Student: The target is the transcriptional repressor rstR from Pseudomonadota: MIKERIKELRSSRNLTQEDVANAMKIAKSTYIKYEKGTQSPQLETIEVMAKFYGVDISEFFDEKKPDLDLQLMSKLELINQLEKDEKESIILMIEGLIFRRQNINLSKRLA

The starting antibody Fv, numbered sequentially along each chain, is: VH: QVQLQESGPGLVKPSETLSLTCTVSGGSLSNRSYIWTWIRQSPGKGLEWIGHINPSGSTNYNPSLKSRLTISIDTSKTQFSLKLSSVTAADTAIYYCVRTRLASGEAIWGQGTMVTVSS VL: DIQMTQSPSSLSASVGDRVTITCQASQDIENNLNWYQQKPGKAPKLLIYDADDLQTGVPSRFSGSGSGTDFTFTISSLQPEDIATYFCQHQTALTAAFGGGTKVEIK

A model of the two together, with the target as the first chain:
């Protein structure tokens, strides 16, 4: 699961295992264990990879979710059936989650 | 449940263009985890990678064929295609379309289609 | 571009024998090597990916090893249904290449 996302992110960018290991400042052999799934990376290690690739950390965990865009679009249509105050609450929740996500990403860049 | 089927003429005259289509059923061509590949097999050269295309339309070609080769993708028709110009008898082969998963090398192969280049 | 040299080109062995096939890349390909089985009249079937990872549904008598330039495919105990031609394949997002194949027969 996460091992497949780790390998896909590297492969799609035409990087070698050595390239990524060097960027993460770890041994190539340790990096290979992450791709094979024989050793699981700590969350901090995944954050370093996300920063290196310029992606949100969720990219490492979203591989298998079914057809999310269709599910999300169906929920958007249901939102139109809600009362005005309920719609406003959903909008505030979305904005708050996006703001939280942006702050997490900025903190990673400044660390 | 994903299936790939090659289609196109089985006989092509020398100097003409070989044109094949792979129709994909049970899946989408938009998933960036996969590339869409053409491979051929002949008695003289065995298995030979022709090239592949990703969902965004970016291609990679075997250098030996690159000057004669076009691979295209049509996500709305769930098809990808091969055109090889100026064919000779050396292009006679069974042509396979293949879905390849980047992360694992996992592959789904079509049944293959025989293409003969002859007068 | 990358050349794959596979040996032997053919072999004959008895049921139950250990069979070993080797593949050498012209340059370092890390673990980007797959092993395929092809029976007459059929498309190739993936057995091993990433040098040593067994594809789902493939019997455990099949294994692979190696990295860099030198790779080995092993059938620990040859079975009658293993009569086939076996191919190594280098595969990345940019390129691919196949070995020449090894025809395996039972004596």
């Amino acid at each position: 699961m996460i091992k497949e996302r780790i390998k896909e992110l590297r492969s799609s960018r035409n990087l070698t295992q050595e390239d990524v290991a060097n960027a993460m400042k770890i041994a190539k052999s340790t990096y290979i264990k992450y791709e094979k799934g024989t050793q699981s990376p700590q969350l901090e290690t995944i954050e370093v990879m996300a920063k290196f690739y310029g992606v949100d950390i969720s990219e490492f965990f979203d591989e298998k979710k079914p057809d999310l865009d269709l599910q999300l679009m169906s929920k958007l249509e249901l939102i139109n059936q809600l009362e005005k105050d309920e719609k406003e609450s959903i909008i505030l929740m979305i904005e708050g989650l996006i703001f939280r996500r942006q702050n997490i990403n900025l903190s990673k860049r400044l660390a | 449940q994903v299936q790939l089927q090659e289609s196109g003429p089985g006989l092509v005259k020398p100097s003409e263009t070989l044109s094949l289509t792979c129709t994909v059923s049970g899946g989408s061509l938009s998933n960036r985890s996969y590339i869409w590949t053409w491979i051929r097999q002949s008695p003289g050269k065995g298995l030979e990678w022709i090239g592949h295309i990703n969902p965004s339309g970016s291609t990679n070609y075997n250098p030996s064929l690159k000057s004669r080769l076009t691979i295209s993708i049509d996500t709305s028709k769930t098809q990808f295609s091969l055109k090889l110009s100026s064919v000779t008898a050396a292009d006679t082969a069974i042509y396979y379309c293949v879905r390849t998963r980047l992360a694992s090398g996992e592959a789904i192969w079509g049944q293959g289609t025989m293409v003969t280049v002859s007068s | 571009d990358i050349q794959m040299t596979q040996s032997p080109s053919s072999l004959s062995a008895s049921v139950g024998d250990r069979v070993t096939i080797t593949c050498q890349a012209s340059q370092d390909i890390e673990n980007n090597l797959n092993w395929y089985q092809q029976k007459p009249g059929k498309a190739p079937k993936l057995l091993i990916y990433d040098a040593d990872d067994l594809q789902t549904g493939v019997p455990s008598r099949f294994s692979g090893s190696g990295s860099g330039t030198d790779f080995t495919f092993t059938i620990s105990s040859l079975q009658p249904e293993d009569i086939a031609t076996y191919f190594c394949q280098h595969q990345t997002a940019l390129t691919a290449a196949f070995g020449g194949g090894t025809k395996v027969e039972i004596k």

Tutor: All structures and binding effects here are computed estimates, untested by experiment.

Student: The first variant changes light-chain Glu30 to Asp in CDR-L1. The starting design has no reliable placement on the target, so the old contacts are unknown. Is the predicted effect on affinity positive, negative, or null?

Tutor: Negative. The shorter side chain keeps its charge, but the placement remains uncertain, so no contact explains the loss. The starting design stays the current lead.

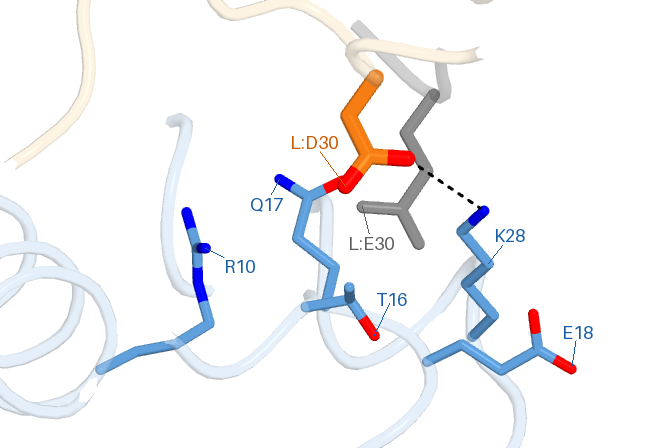
Light-chain Glu30 to Asp, with the old side chain gray, the new one orange, and target Arg10, Gln17, Glu18 and Lys28 blue. These views use one predicted model apiece and draw its polar contacts as dashes; the text goes by what most predictions agree on, which may be fewer bonds.

Student: Still without known contacts, what would you expect from heavy-chain Ser33 to Pro in CDR-H1, light-chain Glu30 to His, and light-chain Ala93 to Ser in CDR-L3?

Tutor: Expect weaker binding, likely. The antibody again finds no dependable pose, and the three effects cannot be separated. None is kept.

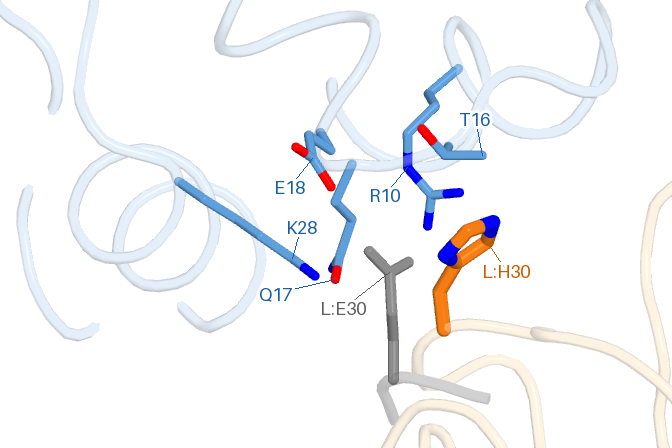
Light-chain Glu30 to His, with target Arg10, Gln17, Glu18 and Lys28.

Student: Light-chain Asn32, in CDR-L1, has no assignable partner either. Can Asn32 to Glu be regarded as beneficial?

Tutor: Yes, it is predicted to be beneficial. A defined pose emerges, with Glu32 forming a salt bridge to target Arg10. Pairing opposite charges probably anchors the loop against that helix. This becomes the current lead.

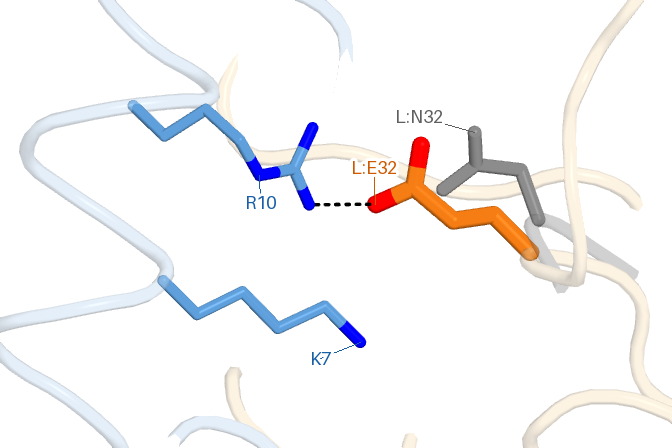
Light-chain Asn32 to Glu, with target Lys7 and Arg10.

Student: Light-chain Asp50, in CDR-L2, forms a salt bridge with target Lys7, while light-chain Ala93 rests against target Ser11 and makes a backbone hydrogen bond to it. Do Asp50 to Glu and Ala93 to Asn together give a stronger or weaker predicted binder?

Tutor: A much weaker one, and both are dropped. The pose becomes uncertain again. The longer acid may fit poorly against target Lys7, but either mutation could be responsible.

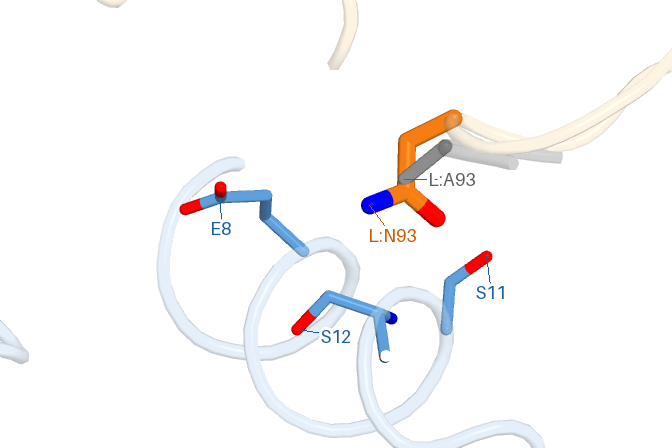
Light-chain Ala93 to Asn, with the variant laid onto the earlier pose beside target Glu8, Ser11 and Ser12.

Student: Heavy-chain Ser104, in CDR-H3, makes no lasting target contact. Is the modelled effect of Ser104 to Ala positive, negative, or null?

Tutor: Positive, giving a new current lead. Ala104 settles against target Glu4 and the pose shifts. Heavy-chain Ser33 gains a hydrogen bond to target Glu8, heavy-chain Ala103 also meets Glu8, and the backbone bond to target Lys7 passes from heavy-chain Ala103 to Leu102. Light-chain Ala93 lets go of target Ser11. Removing the hydroxyl may let the loop sit more snugly along the helix.

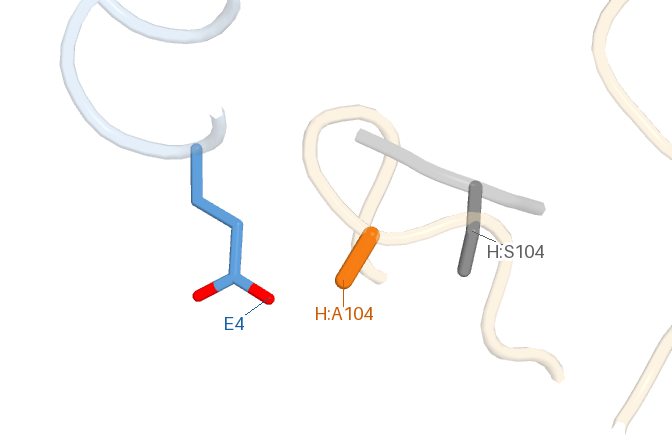
Heavy-chain Ser104 to Ala near target Glu4, with the old binder laid onto the new pose.

Student: Heavy-chain Ala103 now lies against target Glu4, Lys7 and Glu8. What would you expect from Ala103 to Tyr?

Tutor: Expect weaker binding, so alanine stays. Tyrosine keeps those neighbors and reaches target Ser11, but the pose moves. Although heavy-chain Arg32 gains a salt bridge to target Glu8, heavy-chain Ser33 and Leu102 lose their hydrogen bonds. The ring seems too bulky for the previous fit.

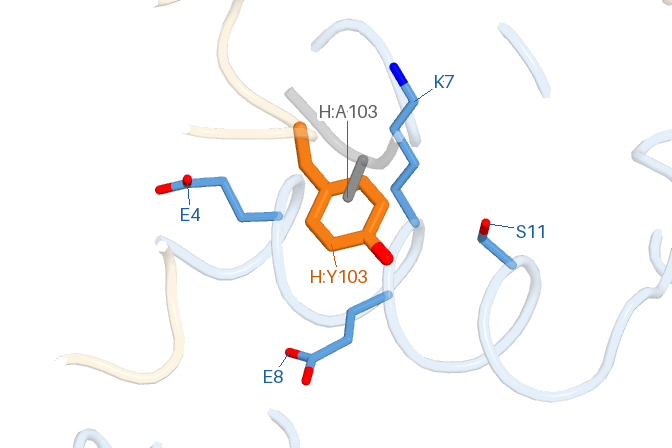
Heavy-chain Ala103 to Tyr, with target Glu4, Lys7, Glu8 and Ser11.

Student: Heavy-chain Arg101, in CDR-H3, forms a salt bridge with target Glu4, and light-chain Leu94, in CDR-L3, leans on target Asn14. Is Arg101 to Tyr with Leu94 to Ser beneficial?

Tutor: Yes, by prediction, and both enter the current lead. Tyr101 hydrogen-bonds to target Glu4 and Arg5 and lies against Glu4 and Lys64. Ser94 hydrogen-bonds to target Asn14, and light-chain Asp53 now meets target Lys36. This broader set of contacts may outweigh the lost salt bridge, though neither mutation can be credited alone.

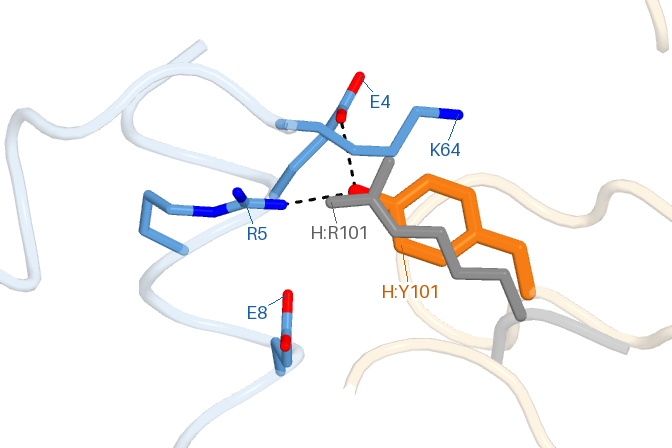
Heavy-chain Arg101 to Tyr near target Glu4, Arg5 and Lys64, with the old binder laid onto the new pose.

Student: Heavy-chain Arg32, in CDR-H1, pairs with target Glu59. Is the Arg32 to Tyr variant a stronger predicted binder than the current lead, or a weaker one?

Tutor: A weaker one. Tyrosine only grazes target Glu8, which probably cannot repay the lost salt bridge. Arginine stays.

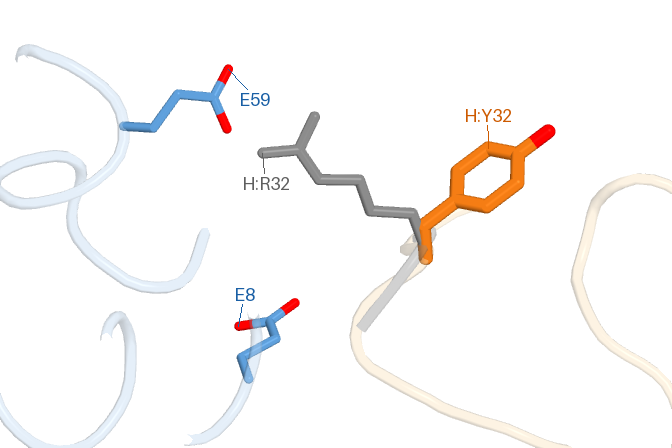
Heavy-chain Arg32 to Tyr, with target Glu8 and Glu59.

Student: Next come heavy-chain Ser58 to Thr and Asn60 to Tyr, in CDR-H2, with light-chain Ala93 to Asn. Neither heavy-chain residue consistently reaches the target, and Ala93 just brushes target Ser11, Ser12 and Asn14. Is the predicted effect positive, negative, or null?

Tutor: Positive, and all three join the current lead. Tyr60 and Asn93 both hydrogen-bond to target Asn14, while light-chain Ser94 loses its bond there. Asn93 also nestles against target Ser11 and Ser12, and Thr58 remains out of contact. Better coverage of this polar patch may explain the joint gain. Asn93 is thus acceptable here, hinting that light-chain Asp50 to Glu drove their earlier shared loss, albeit in a different background.

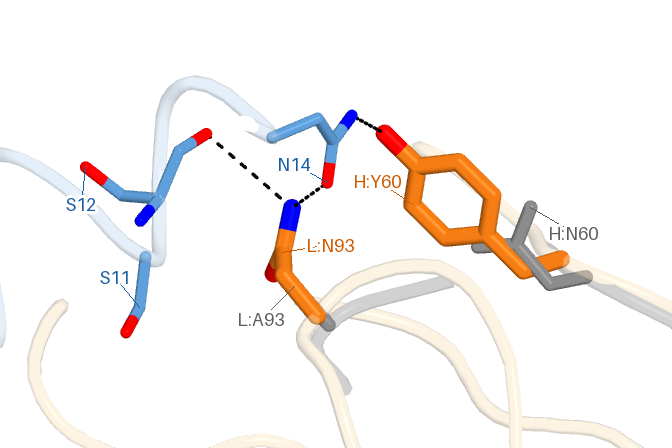
Light-chain Ala93 to Asn and heavy-chain Asn60 to Tyr, with target Ser11, Ser12 and Asn14.

Student: Heavy-chain Ser33 hydrogen-bonds to target Glu8. Light-chain Glu30 lies against target Thr16, Gln17 and Lys28, forms a salt bridge with Lys28, and bonds to the backbone of Gln17 and Glu18, despite Glu18's like charge. What would you expect from Ser33 to Arg with Glu30 to Ser?

Tutor: Expect weaker binding, so neither is kept. Arg33 only skims target Glu8, Glu63 and Lys64. Heavy-chain Tyr101 loses target Lys64, while heavy-chain Ala103 gains target Lys7. Ser30 hydrogen-bonds to target Gln17 and Lys28 but gives up the salt bridge and backbone bonds, a plausible cost that this pair alone cannot establish.

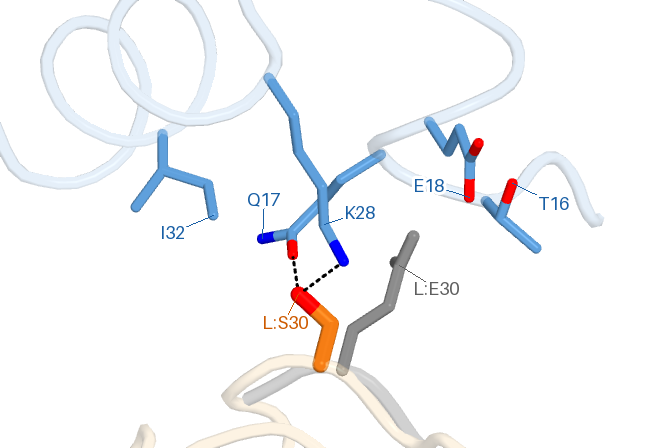
Light-chain Glu30 to Ser, with target Thr16, Gln17, Glu18 and Lys28.

Student: Light-chain Thr95, in CDR-L3, has no regular target partner. Can Thr95 to Leu be regarded as beneficial?

Tutor: No, it is predicted to be detrimental, and threonine stays. Leucine finds no partner either. Light-chain Asn93 slips off target Ser11 and light-chain Ser94 regains its bond to target Asn14, suggesting an indirect effect on loop shape.

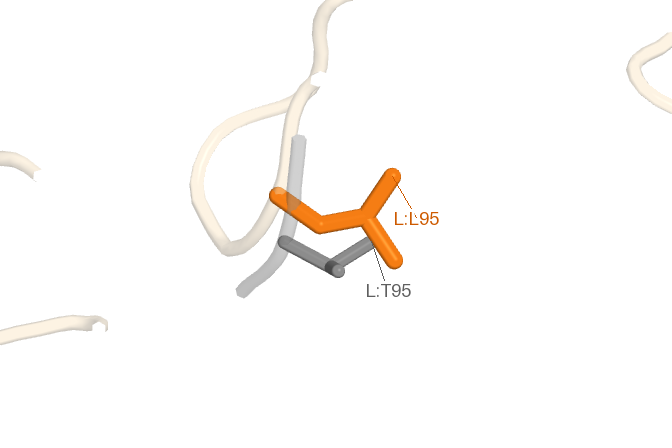
Light-chain Thr95 to Leu, with no target residue near enough to draw.

Student: Light-chain Asp50 has its salt bridge to target Lys7 and a backbone hydrogen bond to target Lys36. Light-chain Asn93 contacts target Ser11, Ser12 and Asn14. Does Asp50 to Asn with Asn93 to Asp make a stronger or weaker predicted binder?

Tutor: A far weaker one, so both are discarded. Asn50 keeps the backbone bond but offers target Lys7 only a hydrogen bond. Asp93 stays against the serines but loses its bond to target Asn14, which light-chain Ser94 picks up. Losing a charge pair and an amide donor could both matter.

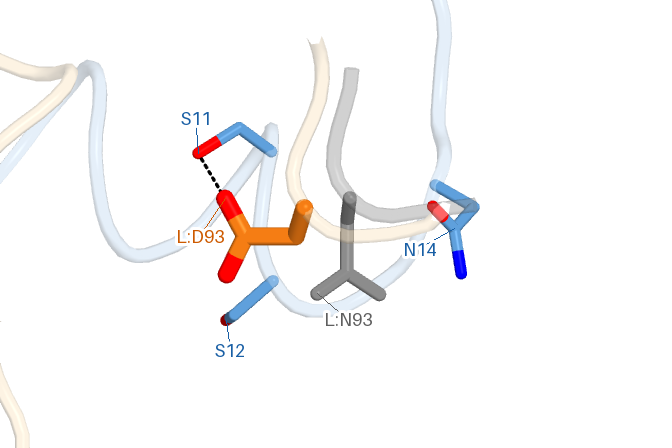
Light-chain Asn93 to Asp, with target Ser11, Ser12 and Asn14.

Student: Heavy-chain Ser33 bonds to target Glu8, and the heavy-chain Leu102 backbone to target Lys7. Is the computed effect of Ser33 to Arg with Leu102 to Ile positive, negative, or null?

Tutor: Essentially null, so the current lead stands. Ile102 preserves the backbone bond. Arg33 forms a salt bridge with target Glu8 and bonds to the target Lys64 backbone, but approaches the like-charged target Arg5. Heavy-chain Ala103 gains packing while Tyr101 loses some. The changes may simply cancel.

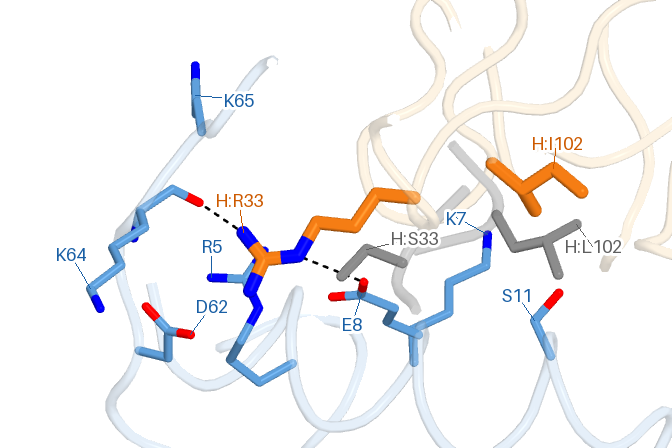
Heavy-chain Ser33 to Arg and Leu102 to Ile, with target Arg5, Lys7, Glu8 and Lys64.

Student: What would you expect from heavy-chain Thr100 to Ile with Leu102 to Ile? Thr100 has no stable target contact, and Leu102 has that backbone bond.

Tutor: Expect roughly unchanged binding, and neither is adopted. Ile100 still lacks a partner. Ile102 exchanges the bond for packing against target Glu8 and Ser12, and heavy-chain Asn31 bonds to the target Lys65 backbone. It looks like an even trade.

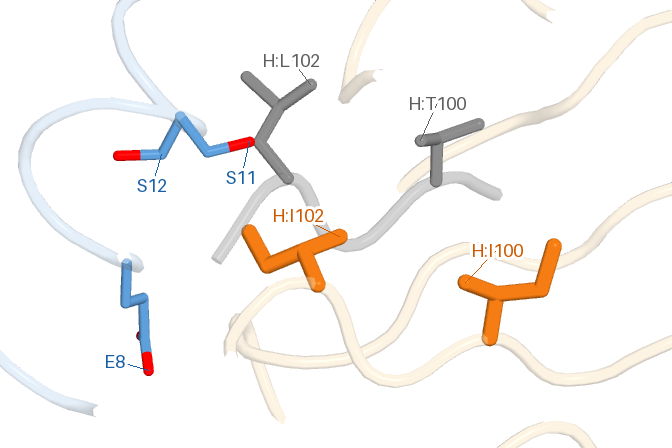
Heavy-chain Leu102 to Ile and Thr100 to Ile, with target Glu8, Ser11 and Ser12.

Student: Is heavy-chain Ser33 to Arg beneficial by itself, replacing the serine that bonds to target Glu8?

Tutor: No, it is predicted to be about neutral, so serine stays. Arginine lies against Glu8 and heavy-chain Ala103 gains target Lys7, perhaps offsetting the lost hydrogen bond and repulsion from target Arg5. This points to light-chain Glu30 to Ser as the likelier cause of the loss when those mutations came together.

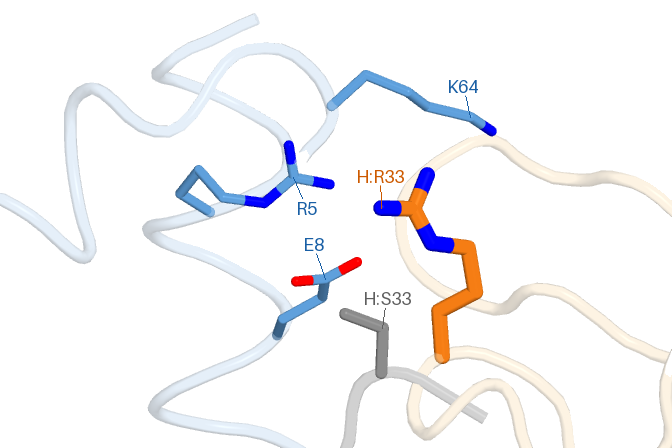
Heavy-chain Ser33 to Arg, with target Arg5, Glu8 and Lys64.

Student: Light-chain Glu32 holds the salt bridge to target Arg10. Is the Glu32 to Gln variant a stronger or weaker predicted binder?

Tutor: A weaker one, so glutamate stays. Glutamine hardly engages Arg10, though light-chain Ser94 regains its bond to target Asn14. Since glutamine and glutamate are similar in size, charge is probably what counts.

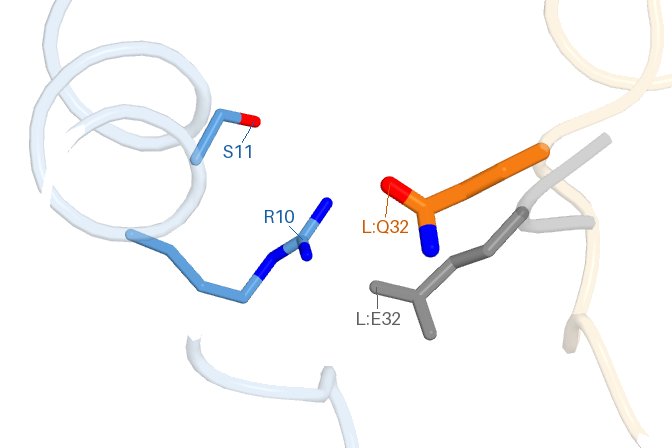
Light-chain Glu32 to Gln, with target Arg10 and Ser11.

Student: Light-chain Gln55, in CDR-L2, makes no persistent target contact. Is the predicted effect of Gln55 to Lys positive, negative, or null?

Tutor: About null, and it is not kept. Lysine also finds no partner, so its charge presumably sits too far away to matter.

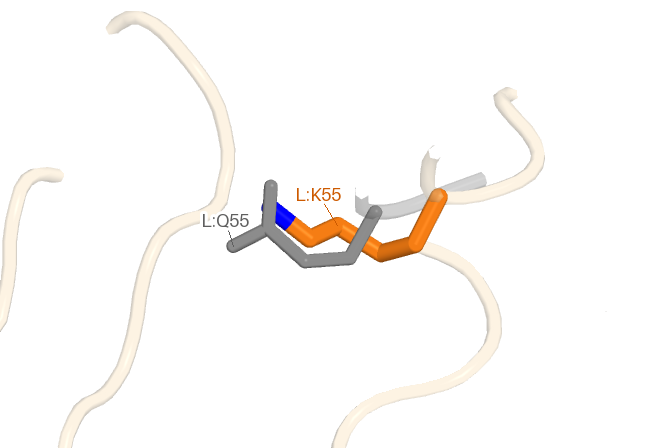
Light-chain Gln55 to Lys, with no target residue near enough to draw.

Student: Which design comes out best overall?

Tutor: The current lead, carrying heavy-chain Ser58 to Thr, Asn60 to Tyr, Arg101 to Tyr and Ser104 to Ala, with light-chain Asn32 to Glu, Ala93 to Asn and Leu94 to Ser. It is predicted to bind far better than the start, with a confidently modelled interface. Its sequence is: VH: QVQLQESGPGLVKPSETLSLTCTVSGGSLSNRSYIWTWIRQSPGKGLEWIGHINPSGTTYYNPSLKSRLTISIDTSKTQFSLKLSSVTAADTAIYYCVRTYLAAGEAIWGQGTMVTVSS VL: DIQMTQSPSSLSASVGDRVTITCQASQDIENELNWYQQKPGKAPKLLIYDADDLQTGVPSRFSGSGSGTDFTFTISSLQPEDIATYFCQHQTNSTAAFGGGTKVEIK

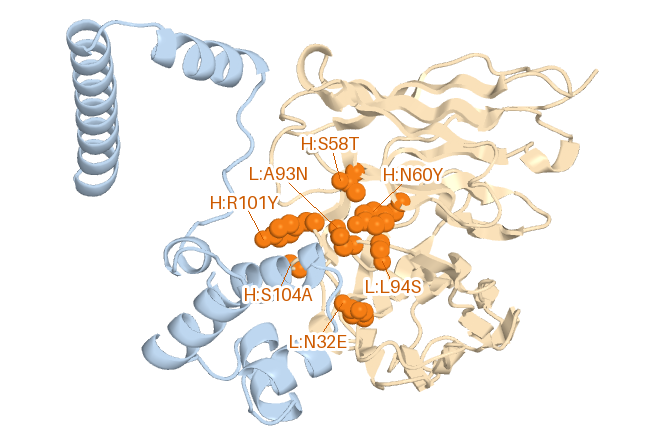
The whole final complex, with the target pale blue, the binder pale orange, and side chains that differ from the start as orange spheres.

Student: What does this target want from a binder?

Tutor: The predictions favor light-chain acids facing the target's basic residues: Glu32 for target Arg10, the best-supported pairing, then Glu30 for target Lys28 and Asp50 for target Lys7. Heavy-chain Arg32 supplies the opposite charge for target Glu59. Further modelled salt bridges, never probed by mutation, join light-chain Asp52 and Asp53 to target Lys36, heavy-chain Arg99 to target Asp67, and heavy-chain Glu106 to target Lys64.

Along the target helix bearing Glu4, they favor small alanines at heavy-chain 103 and 104. With support only from combined mutations, they also favor heavy-chain Tyr101 there, and neutral hydrogen-bonding partners for target Asn14, namely heavy-chain Tyr60 and light-chain Asn93. They argue against neutralizing the tested light-chain acids, placing tyrosine at heavy-chain 32 or 103, or putting leucine at light-chain 95, where even a residue without steady target contact appears to matter.